Biochemist: The target is a SarA/Rot family transcriptional regulator from Mammaliicoccus sciuri: MNINEILDYETRRINIEKHLLLTEDISYQELMILNIIKNYESDIVNMKNLRSEALSYGLDYQKSITSLFKKGYFLKRRCEKDERKVEIYKVDYQKINNKIKVLEQLVNEK

The starting antibody Fv is: VH: EVKLEESGGGLVQPGGSMKLSCAASGFSFYSSWRDWVRQSPEKGLEWVAEISSDSYSNAIHYAESVKGRFTVSRDDSKSSVYLQMNSLRAEDTGIYYCSGPTLKYWGQGTLVTVSA VL: QVVLTQSPGIMSASPGEKVTITCSASSSVEDIYWFQQKPGTSPKLWIYSTSQLASGVPARFRGSGSGTSYSLTISRMEAEDAATYYCQQNYSPPETFGGGTKLEIK

Structural biologist: Every structure here is predicted, and every verdict on binding is computed from those models rather than measured.

Biochemist: With each chain numbered sequentially, H: and L: marking heavy and light, and target residues unprefixed, what do H:A59→I and H:T102→Y do?

Structural biologist: The calculation is indifferent, so the starting design stays. In CDR-H2, isoleucine rests against I44, which alanine only grazes. In CDR-H3, tyrosine keeps threonine's contact with K90 but trades L75 for D92.

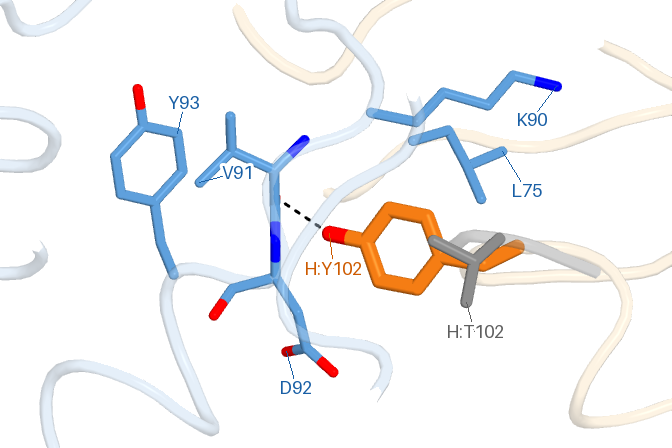
H:T102→Y near L75, K90 and D92, with the old side chain gray, the new one orange and target residues blue. Each close-up shows one of several predicted models, with close polar atoms joined by dashes; the description keeps to bonds found in a majority of the models.

Biochemist: What about H:S52→H with H:T102→W?

Structural biologist: They are strongly disfavored. The serine lies against D43 and the threonine against L75 and K90, but the mutant cannot be placed reliably. The larger rings may crowd the interface, though neither can be blamed alone.

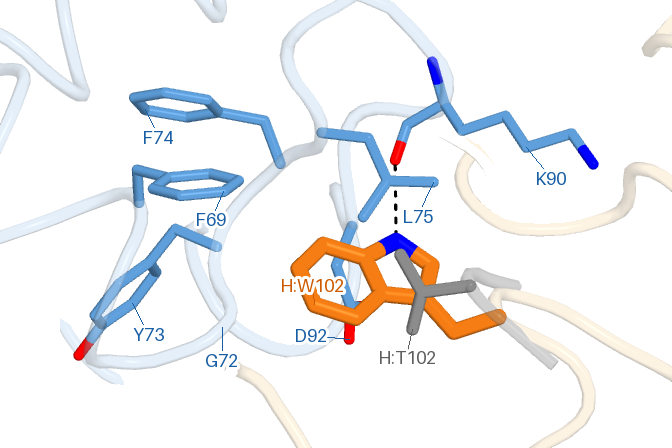
H:T102→W beside F74, L75, K90 and D92.

Biochemist: And H:S32→N with H:T102→Y?

Structural biologist: The calculation disfavors them. H:S32 in CDR-H1 only brushes D43, and the mutant's placement is too uncertain for contacts to explain the result. The tyrosine is tolerated in the first trial, so suspicion falls on the asparagine or the combination.

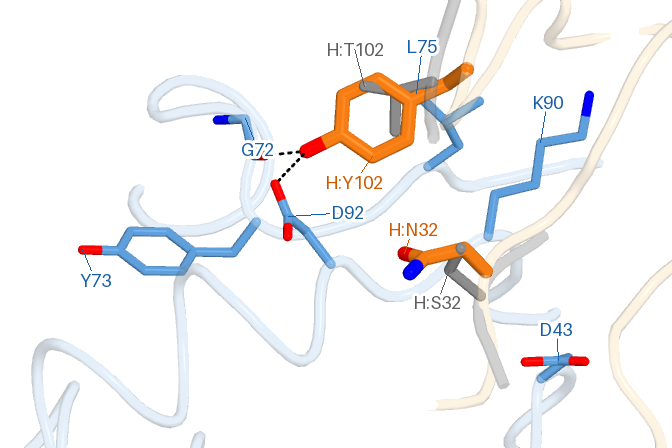
H:T102→Y and H:S32→N with D43, L75, K90 and D92.

Biochemist: How do L:Y91→F and L:P93→Q fare in CDR-L3?

Structural biologist: They are favored, giving the best design so far. Phenylalanine keeps tyrosine's packing along K76, R77 and R78 and its main-chain hydrogen bond with R78, and adds V86. Proline hardly reaches this strand, whereas glutamine lies against R77 and hydrogen-bonds to the R78 backbone, which proline's side chain cannot do.

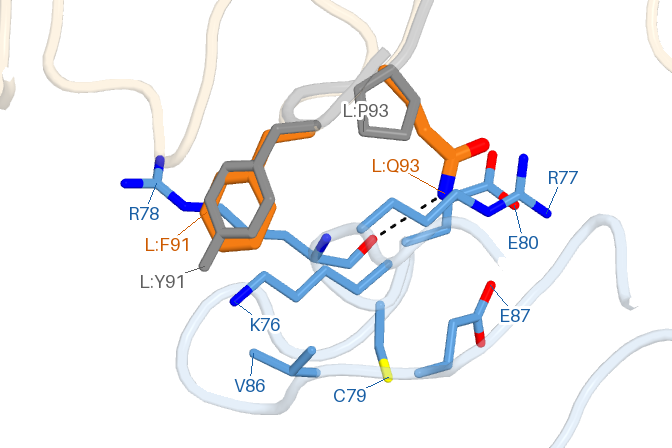
L:Y91→F and L:P93→Q with K76, R77, R78 and V86.

Biochemist: Building on that, what does L:N90→H do?

Structural biologist: The calculation favors it, and it is carried forward. Asparagine's backbone hydrogen bond to Y89 gives way to histidine packing against L75. Elsewhere, L:D31 loses its salt bridge to K70, and L:S49 rearranges its hydrogen bond with that residue. Covering the leucine with a ring plausibly outweighs the polar losses.

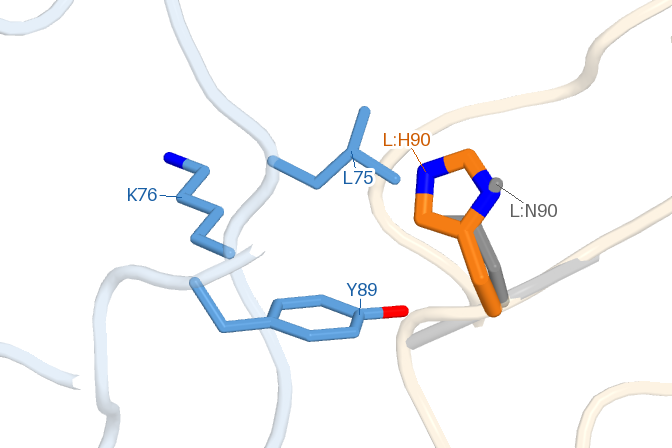
L:N90→H near L75, K76 and Y89.

Biochemist: What comes of H:W33→A with L:Y48→Q?

Structural biologist: This trial is disfavored. The CDR-H1 tryptophan spans D43, I44, Y89 and K90, while alanine offers only a backbone hydrogen bond to D43. Glutamine at framework position L:48 merely skims K70 through G72, where tyrosine rests on G72. Losing aromatic surface probably hurts, at either site or both.

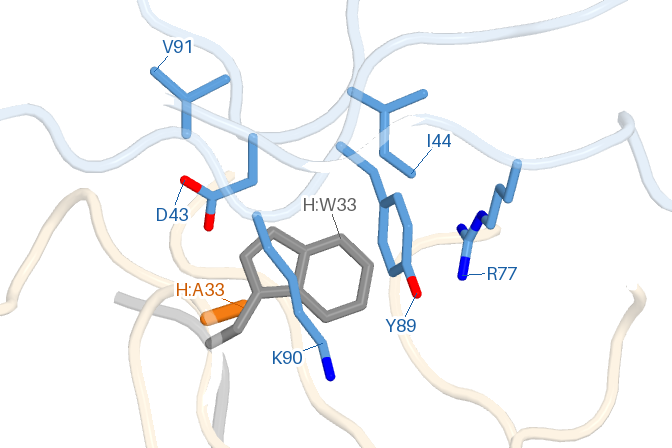
H:W33→A with D43, I44, Y89 and K90.

Biochemist: Suppose we make the reversion L:F91→Y alone?

Structural biologist: It makes no real difference, and phenylalanine stays. The V86 contact goes, but either ring covers K76 through R78 and keeps the main-chain bond. That suggests L:Q93 supplies most of the earlier pair's gain.

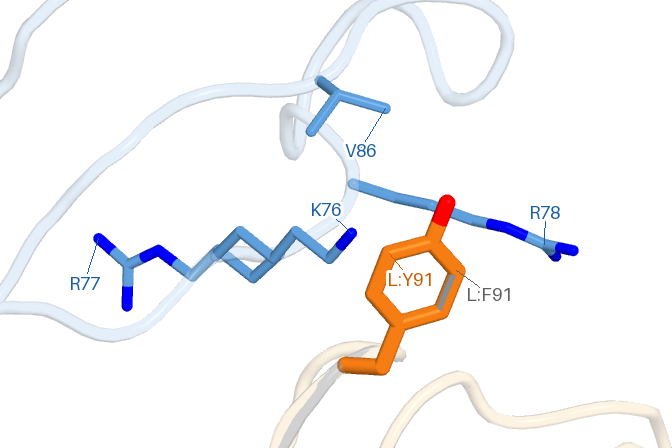
L:F91→Y alongside K76, R77, R78 and V86.

Biochemist: How about H:S52→T with L:E95→S?

Structural biologist: The calculation disfavors the pair. Threonine touches and hydrogen-bonds to D43 just as serine does, but shortening L:E95 removes a salt bridge with K90. That lost charge pairing is the likelier cause, and new contacts from H:F29 and L:H90 do not make up the difference.

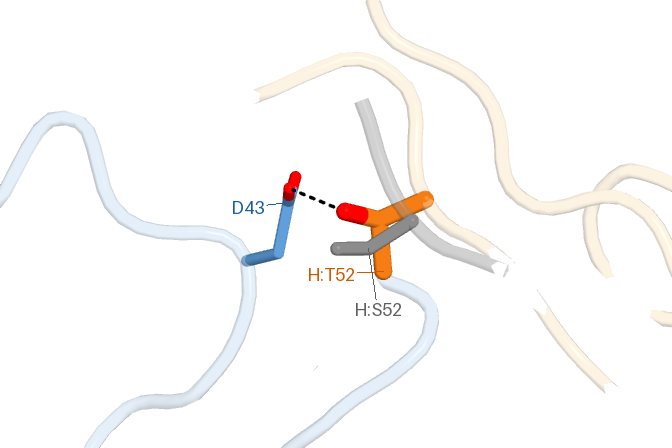
H:S52→T next to D43.

Biochemist: What happens with H:Y56→R and L:Y48→R?

Structural biologist: Together they are favored and join the best design so far. H:R56 exchanges tyrosine's packing along E41 through D43 for a hydrogen bond to the E41 backbone. L:R48 keeps G72, adds K71 and hydrogen-bonds to the backbones of K70 and K71, while L:S49 loses its bonds nearby. Arginine's reach and hydrogen-bond donors may suit these carbonyls, even with positive K95 close to L:R48. Neither mutation can take sole credit.

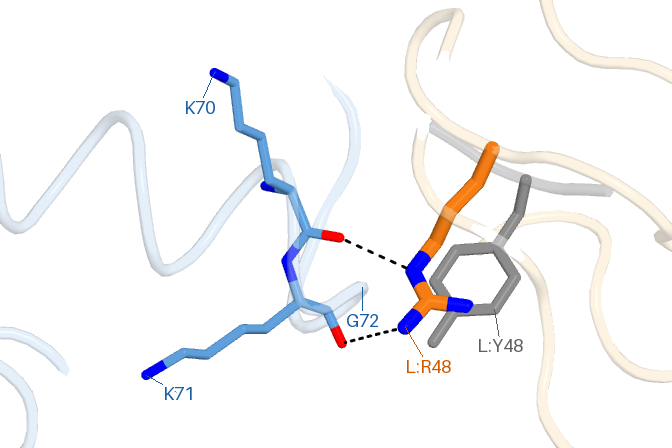
L:Y48→R with K70, K71 and G72.

Biochemist: And H:S52→H with L:S92→E?

Structural biologist: They are disfavored by a wide margin. The local contacts look attractive: histidine adds a hydrogen bond to D43, and glutamate forms a salt bridge with R78, which serine scarcely meets. However, H:S53 loses its hydrogen bonds to D43, and H:L103 leaves L75. Both trials containing H:H52 fare very badly, hinting that a ring there disturbs the loop's fit.

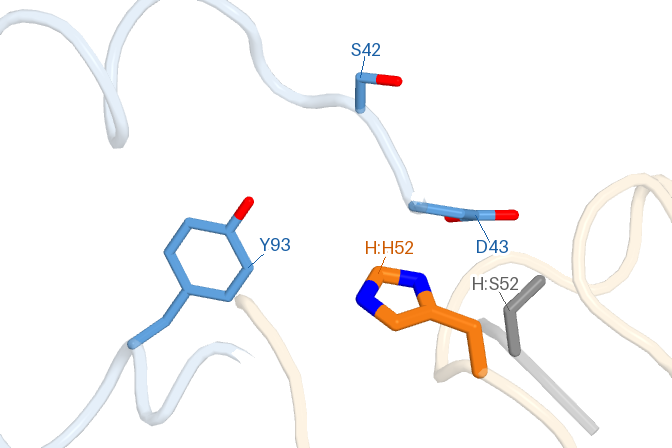
H:S52→H near S42, D43 and Y93.

Biochemist: What is the verdict on L:R48→S with L:F91→D?

Structural biologist: Disfavored. Serine gives up arginine's hold on K70 through G72. Aspartate keeps the main-chain bond to R78 and adds a salt bridge there, but abandons K76, R77 and V86. The added charge pair apparently cannot repay the combined losses.

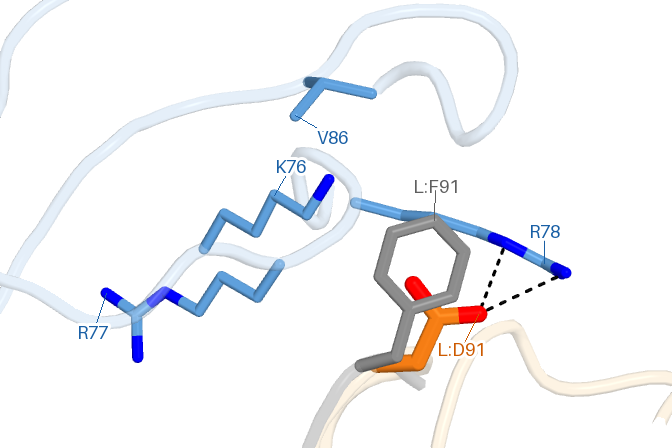
L:F91→D with K76, R77, R78 and V86.

Biochemist: What does L:S92→T do by itself?

Structural biologist: The result is about level, so serine stays. Threonine turns a glancing contact with R78 into a hydrogen bond, which may be worth little where water competes.

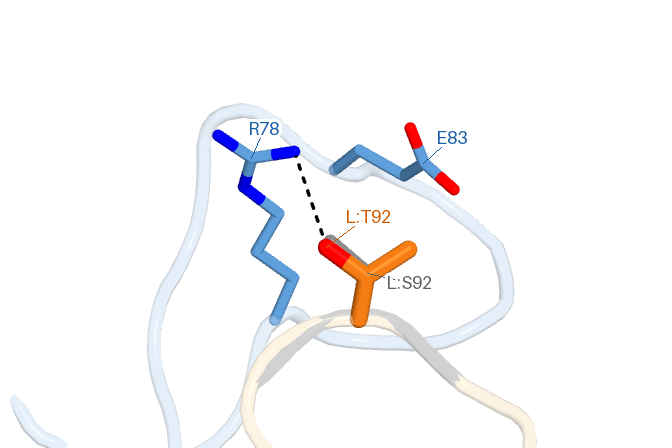
L:S92→T near R78 and E83.

Biochemist: How do H:R56→M and H:P101→N come out?

Structural biologist: The calculation disfavors them. Methionine's side chain cannot donate arginine's hydrogen bond to the E41 backbone, and asparagine loosens proline's contact with D92. Neighboring H:T102 and H:L103 also let go of F74 and L75, so a shifted CDR-H3 may contribute, despite gains elsewhere.

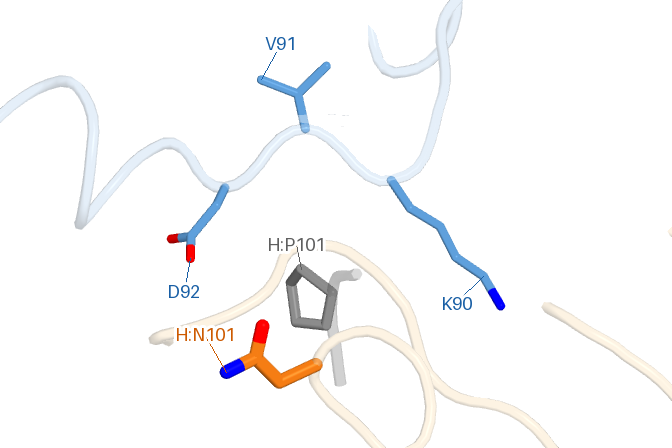
H:P101→N beside K90, V91 and D92.

Biochemist: And H:Y105→K, also in CDR-H3?

Structural biologist: This mutation is disfavored. Tyrosine hydrogen-bonds to D92, whereas lysine finds no lasting partner despite its complementary charge. H:P101 also slips off D92 and H:L103 off L75, suggesting that the ring helps organize the loop.

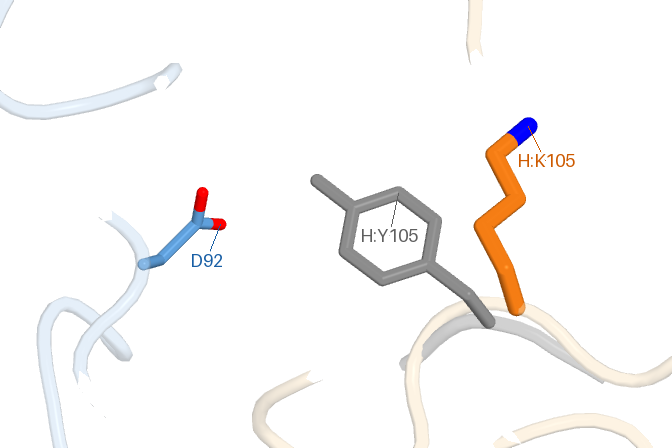
H:Y105→K with D92.

Biochemist: What about H:S28→T with H:Y30→V in CDR-H1?

Structural biologist: The calculation favors them, and both are kept. The contacts do not explain why: threonine loses serine's hydrogen bond to the Q94 backbone and only grazes Q94 and N97, while valine gives up tyrosine's packing against Y93.

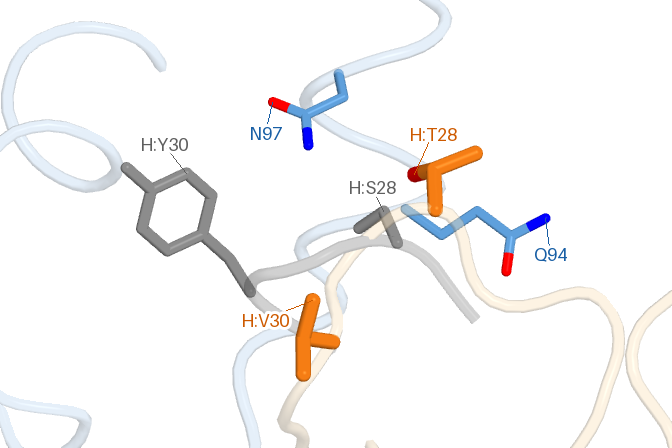
H:Y30→V and H:S28→T near Q94 and N97, with the old binder laid onto the new pose.

Biochemist: How does L:S92→T fare on this background?

Structural biologist: It is again neither favored nor disfavored, and is left out. The same hydrogen bond replaces serine's faint contact with R78, with no clear predicted benefit.

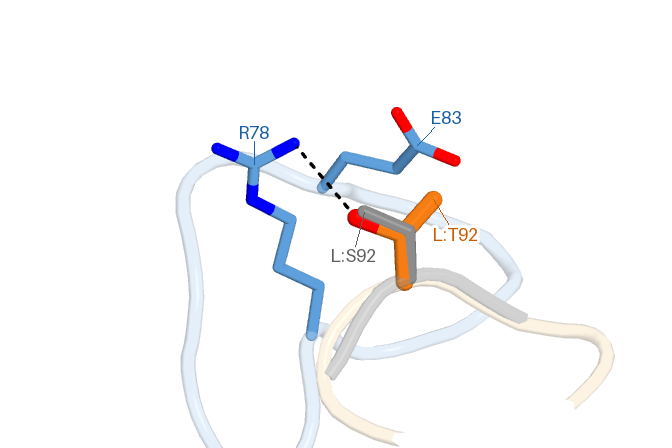
L:S92→T with R78 and E83.

Biochemist: Which design is best overall?

Structural biologist: The one carrying H:S28→T, H:Y30→V, H:Y56→R, L:Y48→R, L:N90→H, L:Y91→F and L:P93→Q. It is strongly favored over the start, and its interface is confidently predicted: VH: EVKLEESGGGLVQPGGSMKLSCAASGFTFVSSWRDWVRQSPEKGLEWVAEISSDSRSNAIHYAESVKGRFTVSRDDSKSSVYLQMNSLRAEDTGIYYCSGPTLKYWGQGTLVTVSA VL: QVVLTQSPGIMSASPGEKVTITCSASSSVEDIYWFQQKPGTSPKLWIRSTSQLASGVPARFRGSGSGTSYSLTISRMEAEDAATYYCQQHFSQPETFGGGTKLEIK

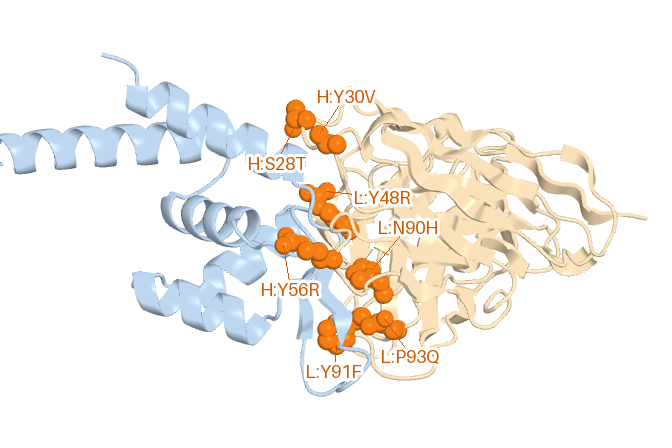
The whole final complex, with the target pale blue, the binder pale orange and side chains that differ from the start as orange spheres.

Biochemist: So what does this target want from a binder?

Structural biologist: The predictions favor broad packing along L75 through R78: histidine at L:90 joining L:Y33 and H:L103 on the leucine, phenylalanine or tyrosine at L:91, and glutamine at L:93 reaching the backbone. Acidic residues meet the target's positive charges, with H:D35 and L:E95 at K90, H:E50 at R77 and L:E30 at K76. D92 is best served by tyrosine at H:105, alongside proline at H:101.

On the less certain evidence of paired mutations, they favor tryptophan at H:33, a small residue at H:52 that lets H:S53 bond to D43, and arginines at H:56 and L:48. In the final model, the former pairs with E41 and the latter bonds to the K70 and K71 backbone. H:T28 with H:V30 is also preferred, for unclear reasons.

The predictions argue against histidine at H:52, possibly tryptophan at H:102, and stripping the rings from H:33, H:105 or L:91 or the charge from L:95. An extra hydrogen bond or salt bridge does not ensure better predicted binding, especially when neighboring contacts are lost.